# Fitting a minibinder to a hydrophobic helix on a bacterial acyltransferase

How do you cover a greasy helix that also carries positive charge? That is the problem at this site on a bacterial acyltransferase, where phenylalanines and valines sit beside a lysine and an arginine. Burying nonpolar surface usually pays, while taking water away from a charge has a cost.

Target sequence: MRTSGFLRASILWLDGLQLYILTVTGYVPIHVFRKFVYRSFGVKIGTSSSVHWRTRFYSPQKLIIGRNTIIGNDAMLDARNGIIIGNNVSLSMGVWIWTMQHDPQDPDYGITGGCVRIEDYAWISCRVTILPNVRIGRGAVVAAGAVVTKDVPQFAIVAGVPAVVIGERERNLKYQLDFHKPFQ

Starting minibinder, 89 residues: DENDELLDRLFPMYQPFQKKAKKVLKEARENGESPKELAKKFAKLEKDFIKELDDNGMFKQKGIGRFLVDFVAFLAKGLAAVLLFIYSQ

The predicted pose of the binder on its target:
């Protein structure tokens, strides 16, 4: 029964190698190879969706991406407590989604977290940060640079740090995202 | 996109191989199998997967599509090798 420490160390090393492989995969210039590798590590990716280059992941097996959805380059998808992204969702470049964070009120440096859900037709602009336990409603728009700390109502337009509702989007959404460029 | 459509046909063939390899590893641990016995089982799984690709015309793909198919075959062998390495430790 003295093998548990050795086995645990080997598992931790391989977990690190997995994360390294996923990070390096983000630099492969051909999208179909990246997508295959991501799926082989457990990311669920629907048809006609794309994950653009230099995107990184925690816990890929807890990440679900629907159909016709675009994940822009340089994203950070922390799925440790689950990320569910719907259909026809657009994440622009540099979007960060966190599902786990430390609680500054915990004297033992404890963690909190919760699943992030981004519903169909949501449009998340460049360099948006989405904090844990947030639902982005159907068709919502999150303006560039916003930090989303609370749920966003469907079709709302939110902006700022923290993000607040500043308007409402047109509800007649009929487009189907199917964007694919080389070297993205 | 023709390459993306190929990927969507190819991954459902790969995913069962991936699951079988993990199941074979789990059973080897439960039964106390030697690394040599496990290696033989992985070799059979790899052979069966390559045959399935061939039977479905995957090696007849051209250009980037063929490179994708070859890459998937390489990843299948890599998975088996990594799992065997873990087991042998």
């Amino acid at each position: 029964m003295r093998t548990s420490g050795f086995l645990r160390a080997s598992i931790l090393w391989l977990d690190g190698l997995q994360l390294y492989i996923l990070t390096v995969t983000g630099y492969v210039p051909i999208h179909v190879f990246r997508k295959f590798v991501y799926r082989s590590f457990g990311v669920k990716i629907g048809t006609s969706s794309s994950v653009h280059w230099r995107t990184r992941f925690y816990s890929p097996q807890k990440l679900i991406i629907g159909r016709n959805t675009i994940i822009g380059n340089d994203a950070m998808l922390d799925a440790r407590n689950g990320i569910i992204i719907g259909n026809n969702v657009s994440l622009s470049m540099g979007v960060w989604i966190w599902t786990m964070q430390h609680d500054p009120q915990d004297p033992d440096y404890g963690i909190t977290g919760g699943c992030v859900r981004i519903e169909d037709y949501a449009w998340i602009s460049c360099r948006v940060t989405i904090l844990p336990n947030v639902r982005i409603g159907r068709g919502a728009v999150v303006a560039a640079g916003a930090v989303v700390t609370k749920d966003v109502p469907q079709f709302a337009i939110v902006a700022g740090v923290p993000a607040v509702v500043i308007g409402e989007r047109e509800r007649n959404l009929k487009y189907q995202l199917d964007f694919h460029k080389p070297f993205q | 996109d023709e390459n993306d459509e190929l990927l969507d046909r190819l991954f459902p063939m790969y995913q069962p191989f991936q699951k079988k390899a993990k199941k074979v590893l789990k059973e080897a641990r439960e039964n106390g199998e030697s690394p040599k016995e496990l290696a033989k089982k992985f070799a059979k799984l790899e052979k069966d997967f390559i045959k399935e690709l061939d039977d479905n015309g995957m090696f007849k793909q051209k250009g980037i599509g063929r490179f994708l198919v070859d890459f998937v075959a390489f990843l299948a062998k890599g998975l088996a090798a990594v799992l065997l390495f873990i087991y042998s430790q």

All structures and outcomes here are computed predictions, and none comes from an experiment. Each step changes the working design, meaning the best variant so far, and is compared with it.

## Step 1: D4V

With D4V, predicted binding is much weaker. Asp4, in the binder's first helix, forms a salt bridge with target Lys35, and the valine variant cannot be placed on the target with confidence. Valine has no charge to offer the lysine, which probably explains the loss. Asp4 stays.

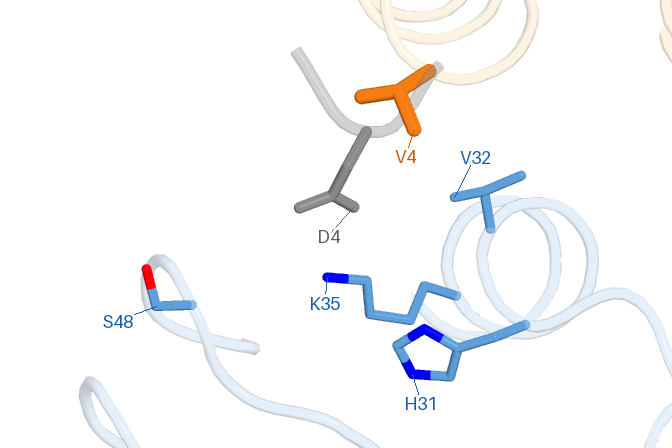
D4V with the old side chain in gray, the new one in orange, and target His31, Val32, Lys35 and Ser48 in blue. These views use one predicted model apiece and draw its polar contacts as dashes; only those that persist from model to model count as bonds in the text.

## Step 2: D8P + Q89S

D8P + Q89S comes out far behind in the prediction and is dropped. Beforehand, binder Asp8 pairs with target Arg39, while the binder's terminal Gln89 has no steady partner. Afterward, no reliable binding mode emerges. Proline both removes the charge and tends to disrupt helices, making it a plausible suspect, but the two changes are not separated.

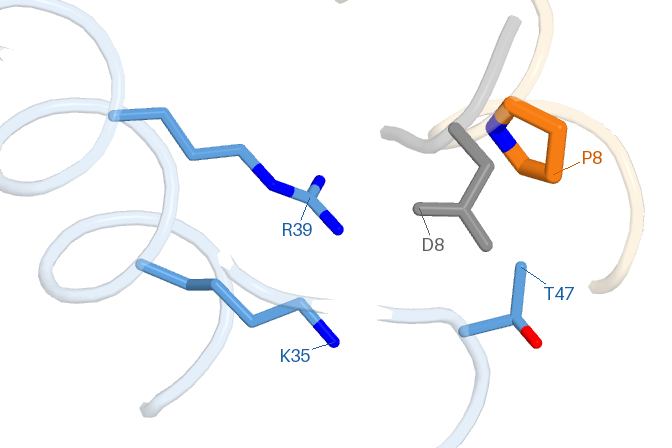
D8P laid onto the earlier design's pose, with target Lys35, Arg39 and Thr47.

## Step 3: F71M

F71M reduces predicted binding. From the binder's third helix, Phe71 lies against target Phe33 and Val37, whereas methionine reaches only Phe33. A broad ring apparently spans this patch better than a slim, flexible chain, so Phe71 remains.

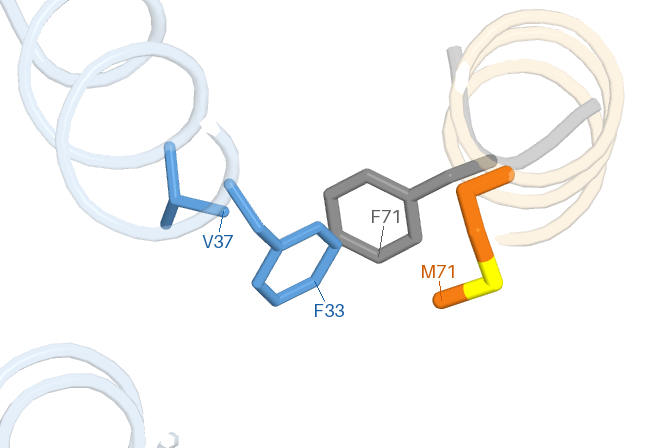
F71M beside target Phe33 and Val37.

## Step 4: Y14F + F67L

The modelled interface improves with Y14F + F67L, and both changes enter the working design. In helix 1, binder Tyr14 touches target Phe36 and Ser40, but phenylalanine keeps only Phe36. In helix 3, binder Phe67 rests on target Phe33, which leucine merely grazes. These thinner contacts do not explain the gain, and this step alone cannot assign credit.

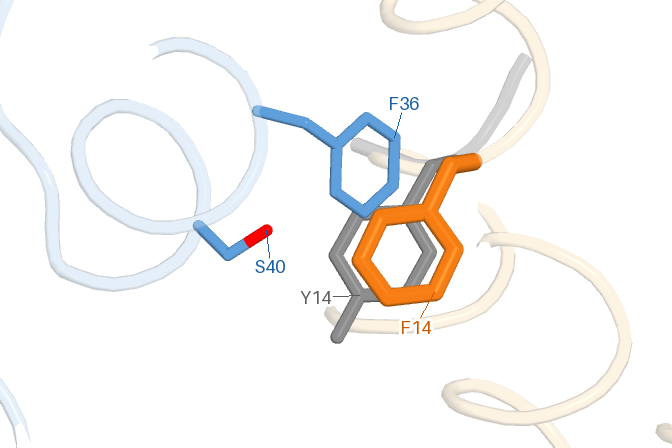
Y14F with target Phe36 and Ser40.

## Step 5: F14Y + L75R

F14Y + L75R is computed to be strongly unfavorable, so neither is kept. Binder Phe14 and Leu75 both contact target Phe36, and the variant has no dependable placement. Tyrosine adds just a hydroxyl, while arginine brings a charge to a nonpolar contact on an already positive helix. Chemistry points toward the arginine, though the pair alone cannot prove it.

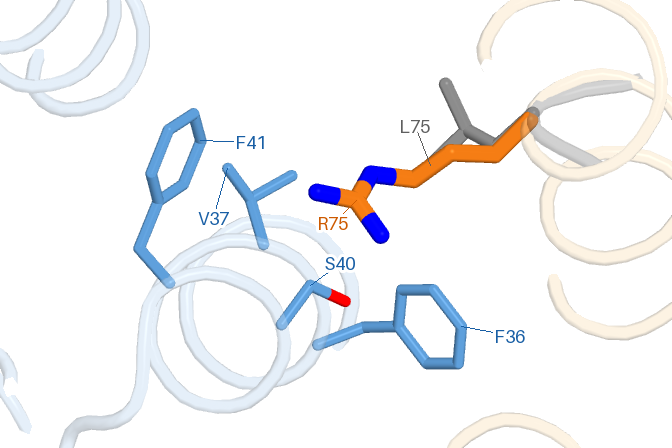
L75R superimposed on the earlier design's pose, with target Phe36, Val37, Ser40 and Phe41.

## Step 6: L68V

Predicted binding falls sharply with L68V. Leu68, in binder helix 3, covers target Val32 and Phe33, and with valine the arrangement of the complex becomes uncertain. Valine is shorter and, being branched at the beta carbon, less suited to a helix. Either could matter. Leu68 is retained.

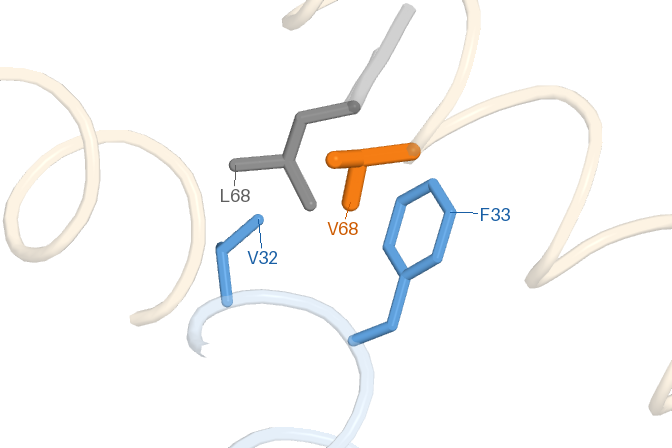
L68V next to target Val32 and Phe33.

## Step 7: F14Y

F14Y strengthens predicted binding and is carried forward. Either ring sits against target Phe36, so the contacts do not reveal why the hydroxyl helps.

The working design now differs from the start only by F67L, which isolates that change as the useful part of step 4. Since F14Y is favorable alone, L75R is also the likely cause of the loss in step 5.

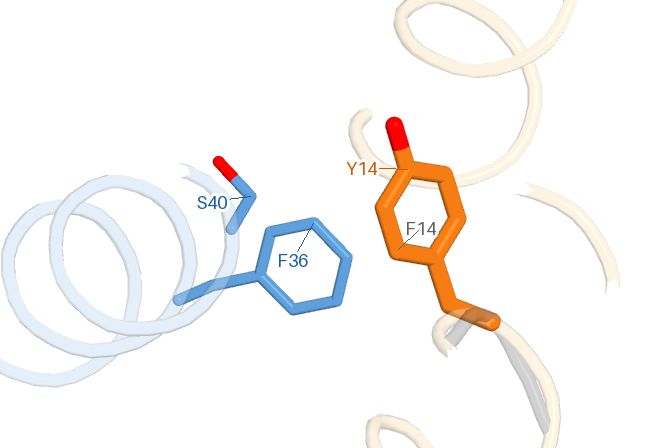
F14Y alongside target Phe36 and Ser40.

## Step 8: F11Y

With F11Y, the modelled interface deteriorates badly. Phe11, in binder helix 1, nestles against target Phe36, Arg39 and Ser40. Tyrosine keeps Phe36 and Arg39 and hydrogen-bonds to the Arg39 backbone, but loses Ser40. Elsewhere, binder Asp1 picks up target His180.

Making room for the hydroxyl may push the ring out of a snug seat, at a cost the new hydrogen bond does not repay. Phe11 stays.

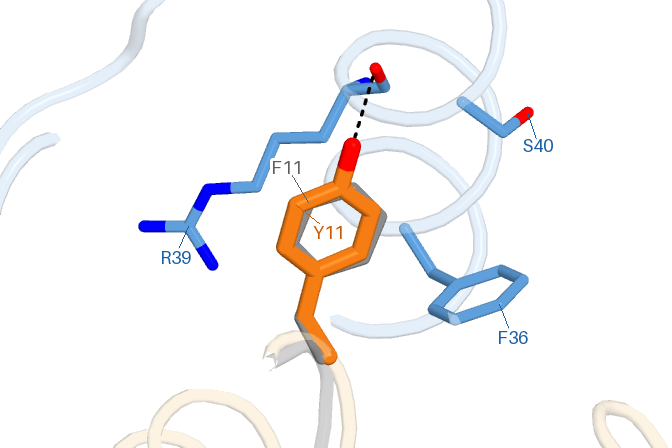
F11Y among target Phe36, Arg39 and Ser40.

## Step 9: L68F

L68F comes out behind in the prediction and is set aside. The ring preserves leucine's contacts with target Val32 and Phe33 and adds Phe36, but binder Leu7 loses touch with target Val32. The extra bulk may be gaining surface at the expense of neighboring packing.

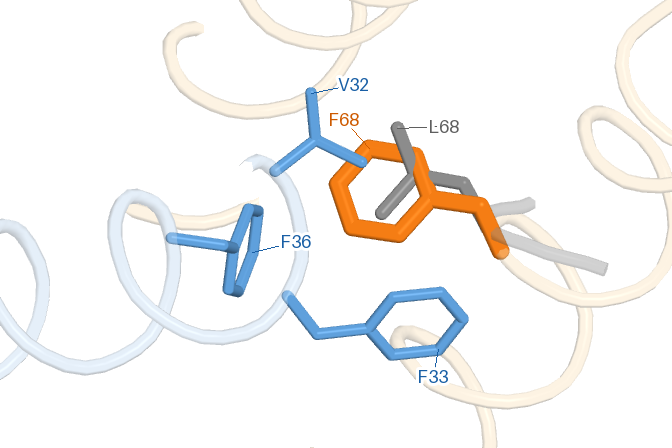
L68F with target Val32, Phe33 and Phe36.

## Step 10: L75F

L75F improves predicted binding and joins the working design. Leucine at this helix 3 position meets only target Phe36, while phenylalanine extends to Ser40 as well. Binder Phe71 also gains contact with target Phe36. There seems to be room here for a larger nonpolar group, letting the binder's aromatic residues close more fully around the target's ring.

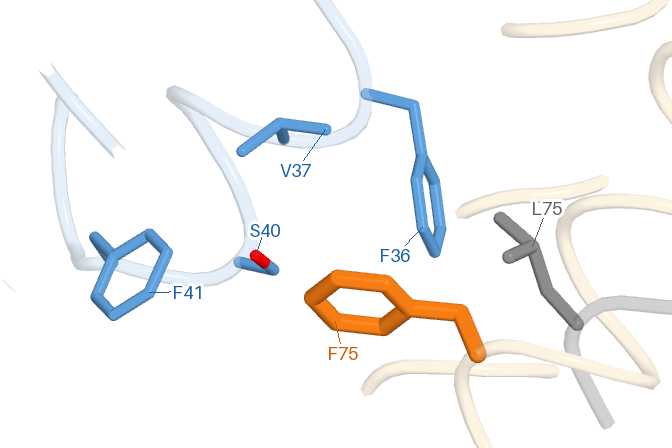
L75F beside target Phe36, Val37, Ser40 and Phe41.

## Step 11: Y14D + F75I

Predicted binding is greatly reduced by Y14D + F75I. Binder Tyr14 and Phe75 both lean on target Phe36, and without them no trustworthy complex is predicted. Aspartate brings charge to a greasy surface, and isoleucine lacks the ring's flat face. Their shares of the loss are unknown, and both aromatics are kept.

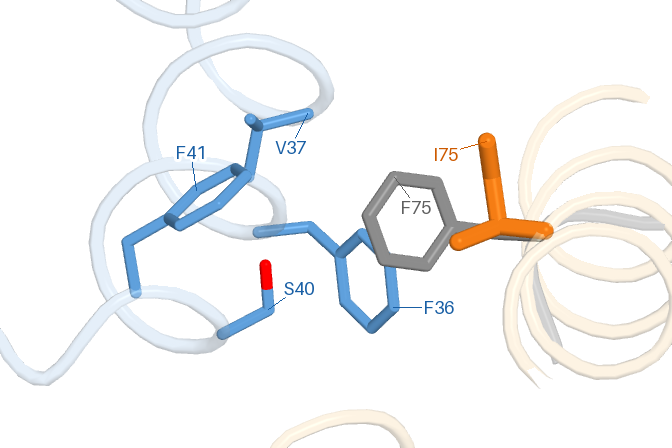
F75I overlaid on the earlier design's pose, with target Phe36, Val37, Ser40 and Phe41.

## Step 12: D4W

D4W is computed to be unfavorable. Tryptophan gives up the salt bridge to target Lys35 and spreads over target His31, Val32, Ser48, Ser49, Ser50 and His180. Binder Asn3 also loses its contact with target Val32. Both replacements tried for binder Asp4 remove its charge and fall behind, suggesting that the ion pair is worth more than added surface. Aspartate remains.

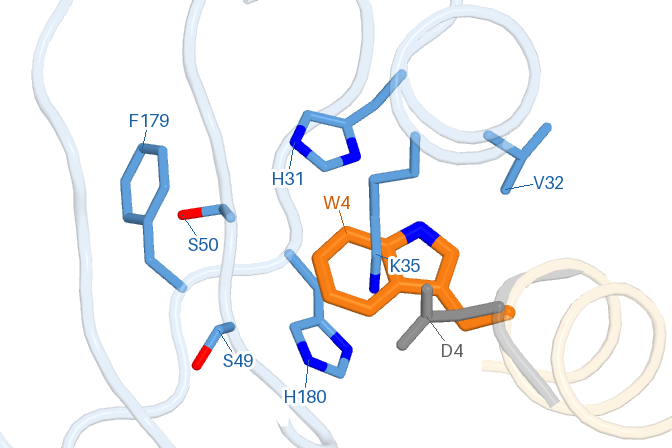
D4W with target residues including His31, Val32, Lys35, Ser49, Ser50 and His180.

## Step 13: Q89L

Q89L leaves predicted binding essentially unchanged and is not adopted. In the current working design, the binder's last residue, Gln89, touches target Phe6, whereas leucine finds no lasting partner. This contact at the chain's end appears to contribute little.

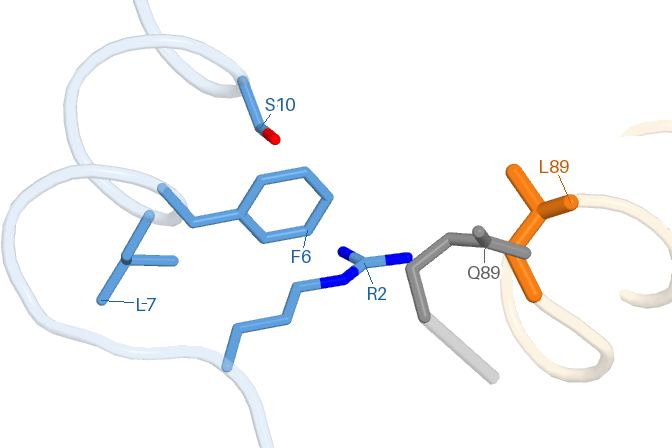
Q89L with target Arg2, Phe6, Leu7 and Ser10.

## Step 14: L7I + I86K

L7I + I86K makes predicted binding far weaker and is discarded. In helix 1, binder Leu7 spans target Val32, Lys35 and Phe36, but isoleucine holds only Phe36. In helix 3, binder Ile86 touches target Leu14, as does the lysine replacing it. Lost packing from the altered branching, a charge beside a nonpolar residue, or both could be responsible.

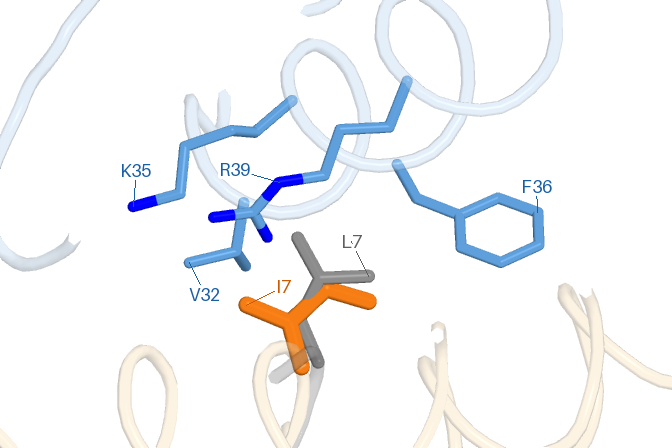
L7I near target Val32, Lys35, Phe36 and Arg39.

## Step 15: N3A

N3A comes out about level in the prediction, so binder Asn3 stays. Asparagine and alanine both contact target Val32 from the beginning of helix 1, which suggests that the amide group is dispensable.

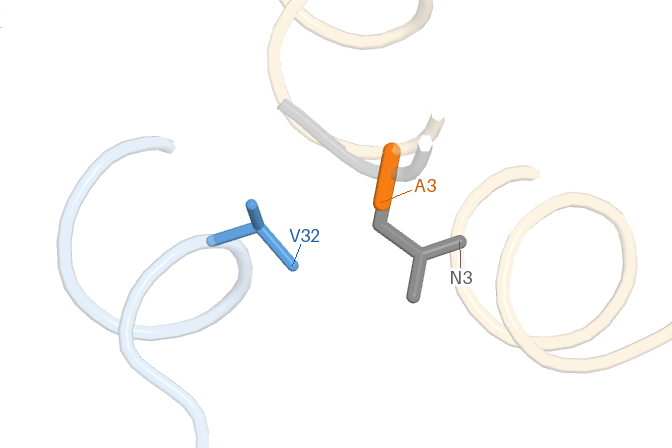
N3A next to target Val32.

## Step 16: L68V

L68V, now in a binder carrying Tyr14 and Phe75, weakens predicted binding and is rejected. Valine keeps target Phe33 but lets go of Val32, and binder Asn3 loses that same partner. The penalty is milder than in step 6, perhaps because the surrounding interface is sturdier. Taken with L68F, this suggests that leucine supplies enough reach without excess bulk.

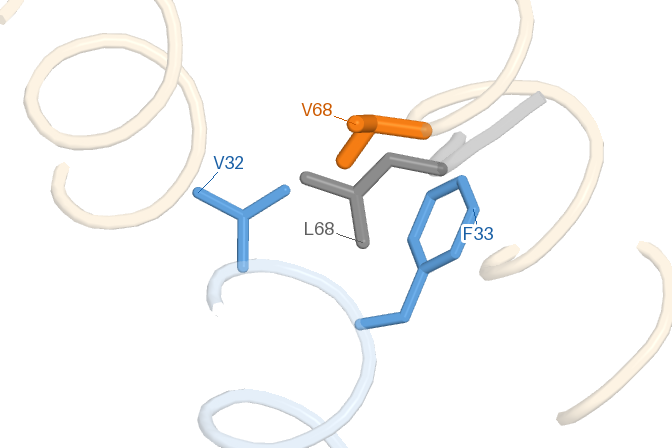
L68V with target Val32 and Phe33.

## The resulting design

The best design overall carries F67L + L75F. Its predicted binding is much stronger than that of the start, and its interface is modelled with confidence.

Final sequence: DENDELLDRLFPMYQPFQKKAKKVLKEARENGESPKELAKKFAKLEKDFIKELDDNGMFKQKGIGRLLVDFVAFFAKGLAAVLLFIYSQ

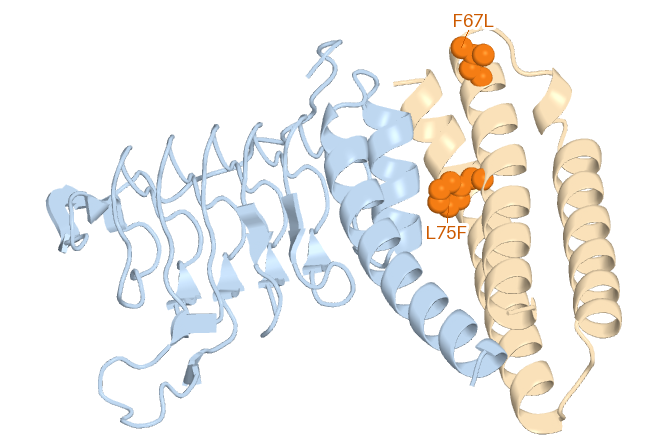
The whole final complex, with the target in pale blue, the binder in pale orange and the side chains that differ from the start as orange spheres.

## What this target wants from a binder

The predictions favor a close nonpolar enclosure of target Phe36, built from binder Leu7, Phe11 and Tyr14 in helix 1 and Phe71, Val72 and Phe75 in helix 3. Among the side chains compared, phenylalanine is preferred at binder positions 11, 71 and 75, and tyrosine at 14. Leucine does best at binder position 68, facing target Val32 and Phe33. It also beats phenylalanine at 67, for reasons the contacts leave open.

Beside this core, the favored designs pair binder Asp4 with target Lys35 and binder Asp8 with target Arg39, with cleaner evidence for Asp4. Binder Gln18 hydrogen-bonds to the backbone of target Ser40, though its contribution is untested. Binder positions 3 and 89 tolerate the changes tried.

The predictions argue against removing the binder's acid at 4, adding a hydroxyl at 11, shrinking or enlarging 68, or putting arginine at 75. D8P, Y14D, F75I, L7I and I86K also deserve caution, although each appears only as half of an unfavorable pair. Extra contacts alone are a poor guide: the enlargement that improves predicted binding, L75F, adds packing while preserving what its neighbors already have.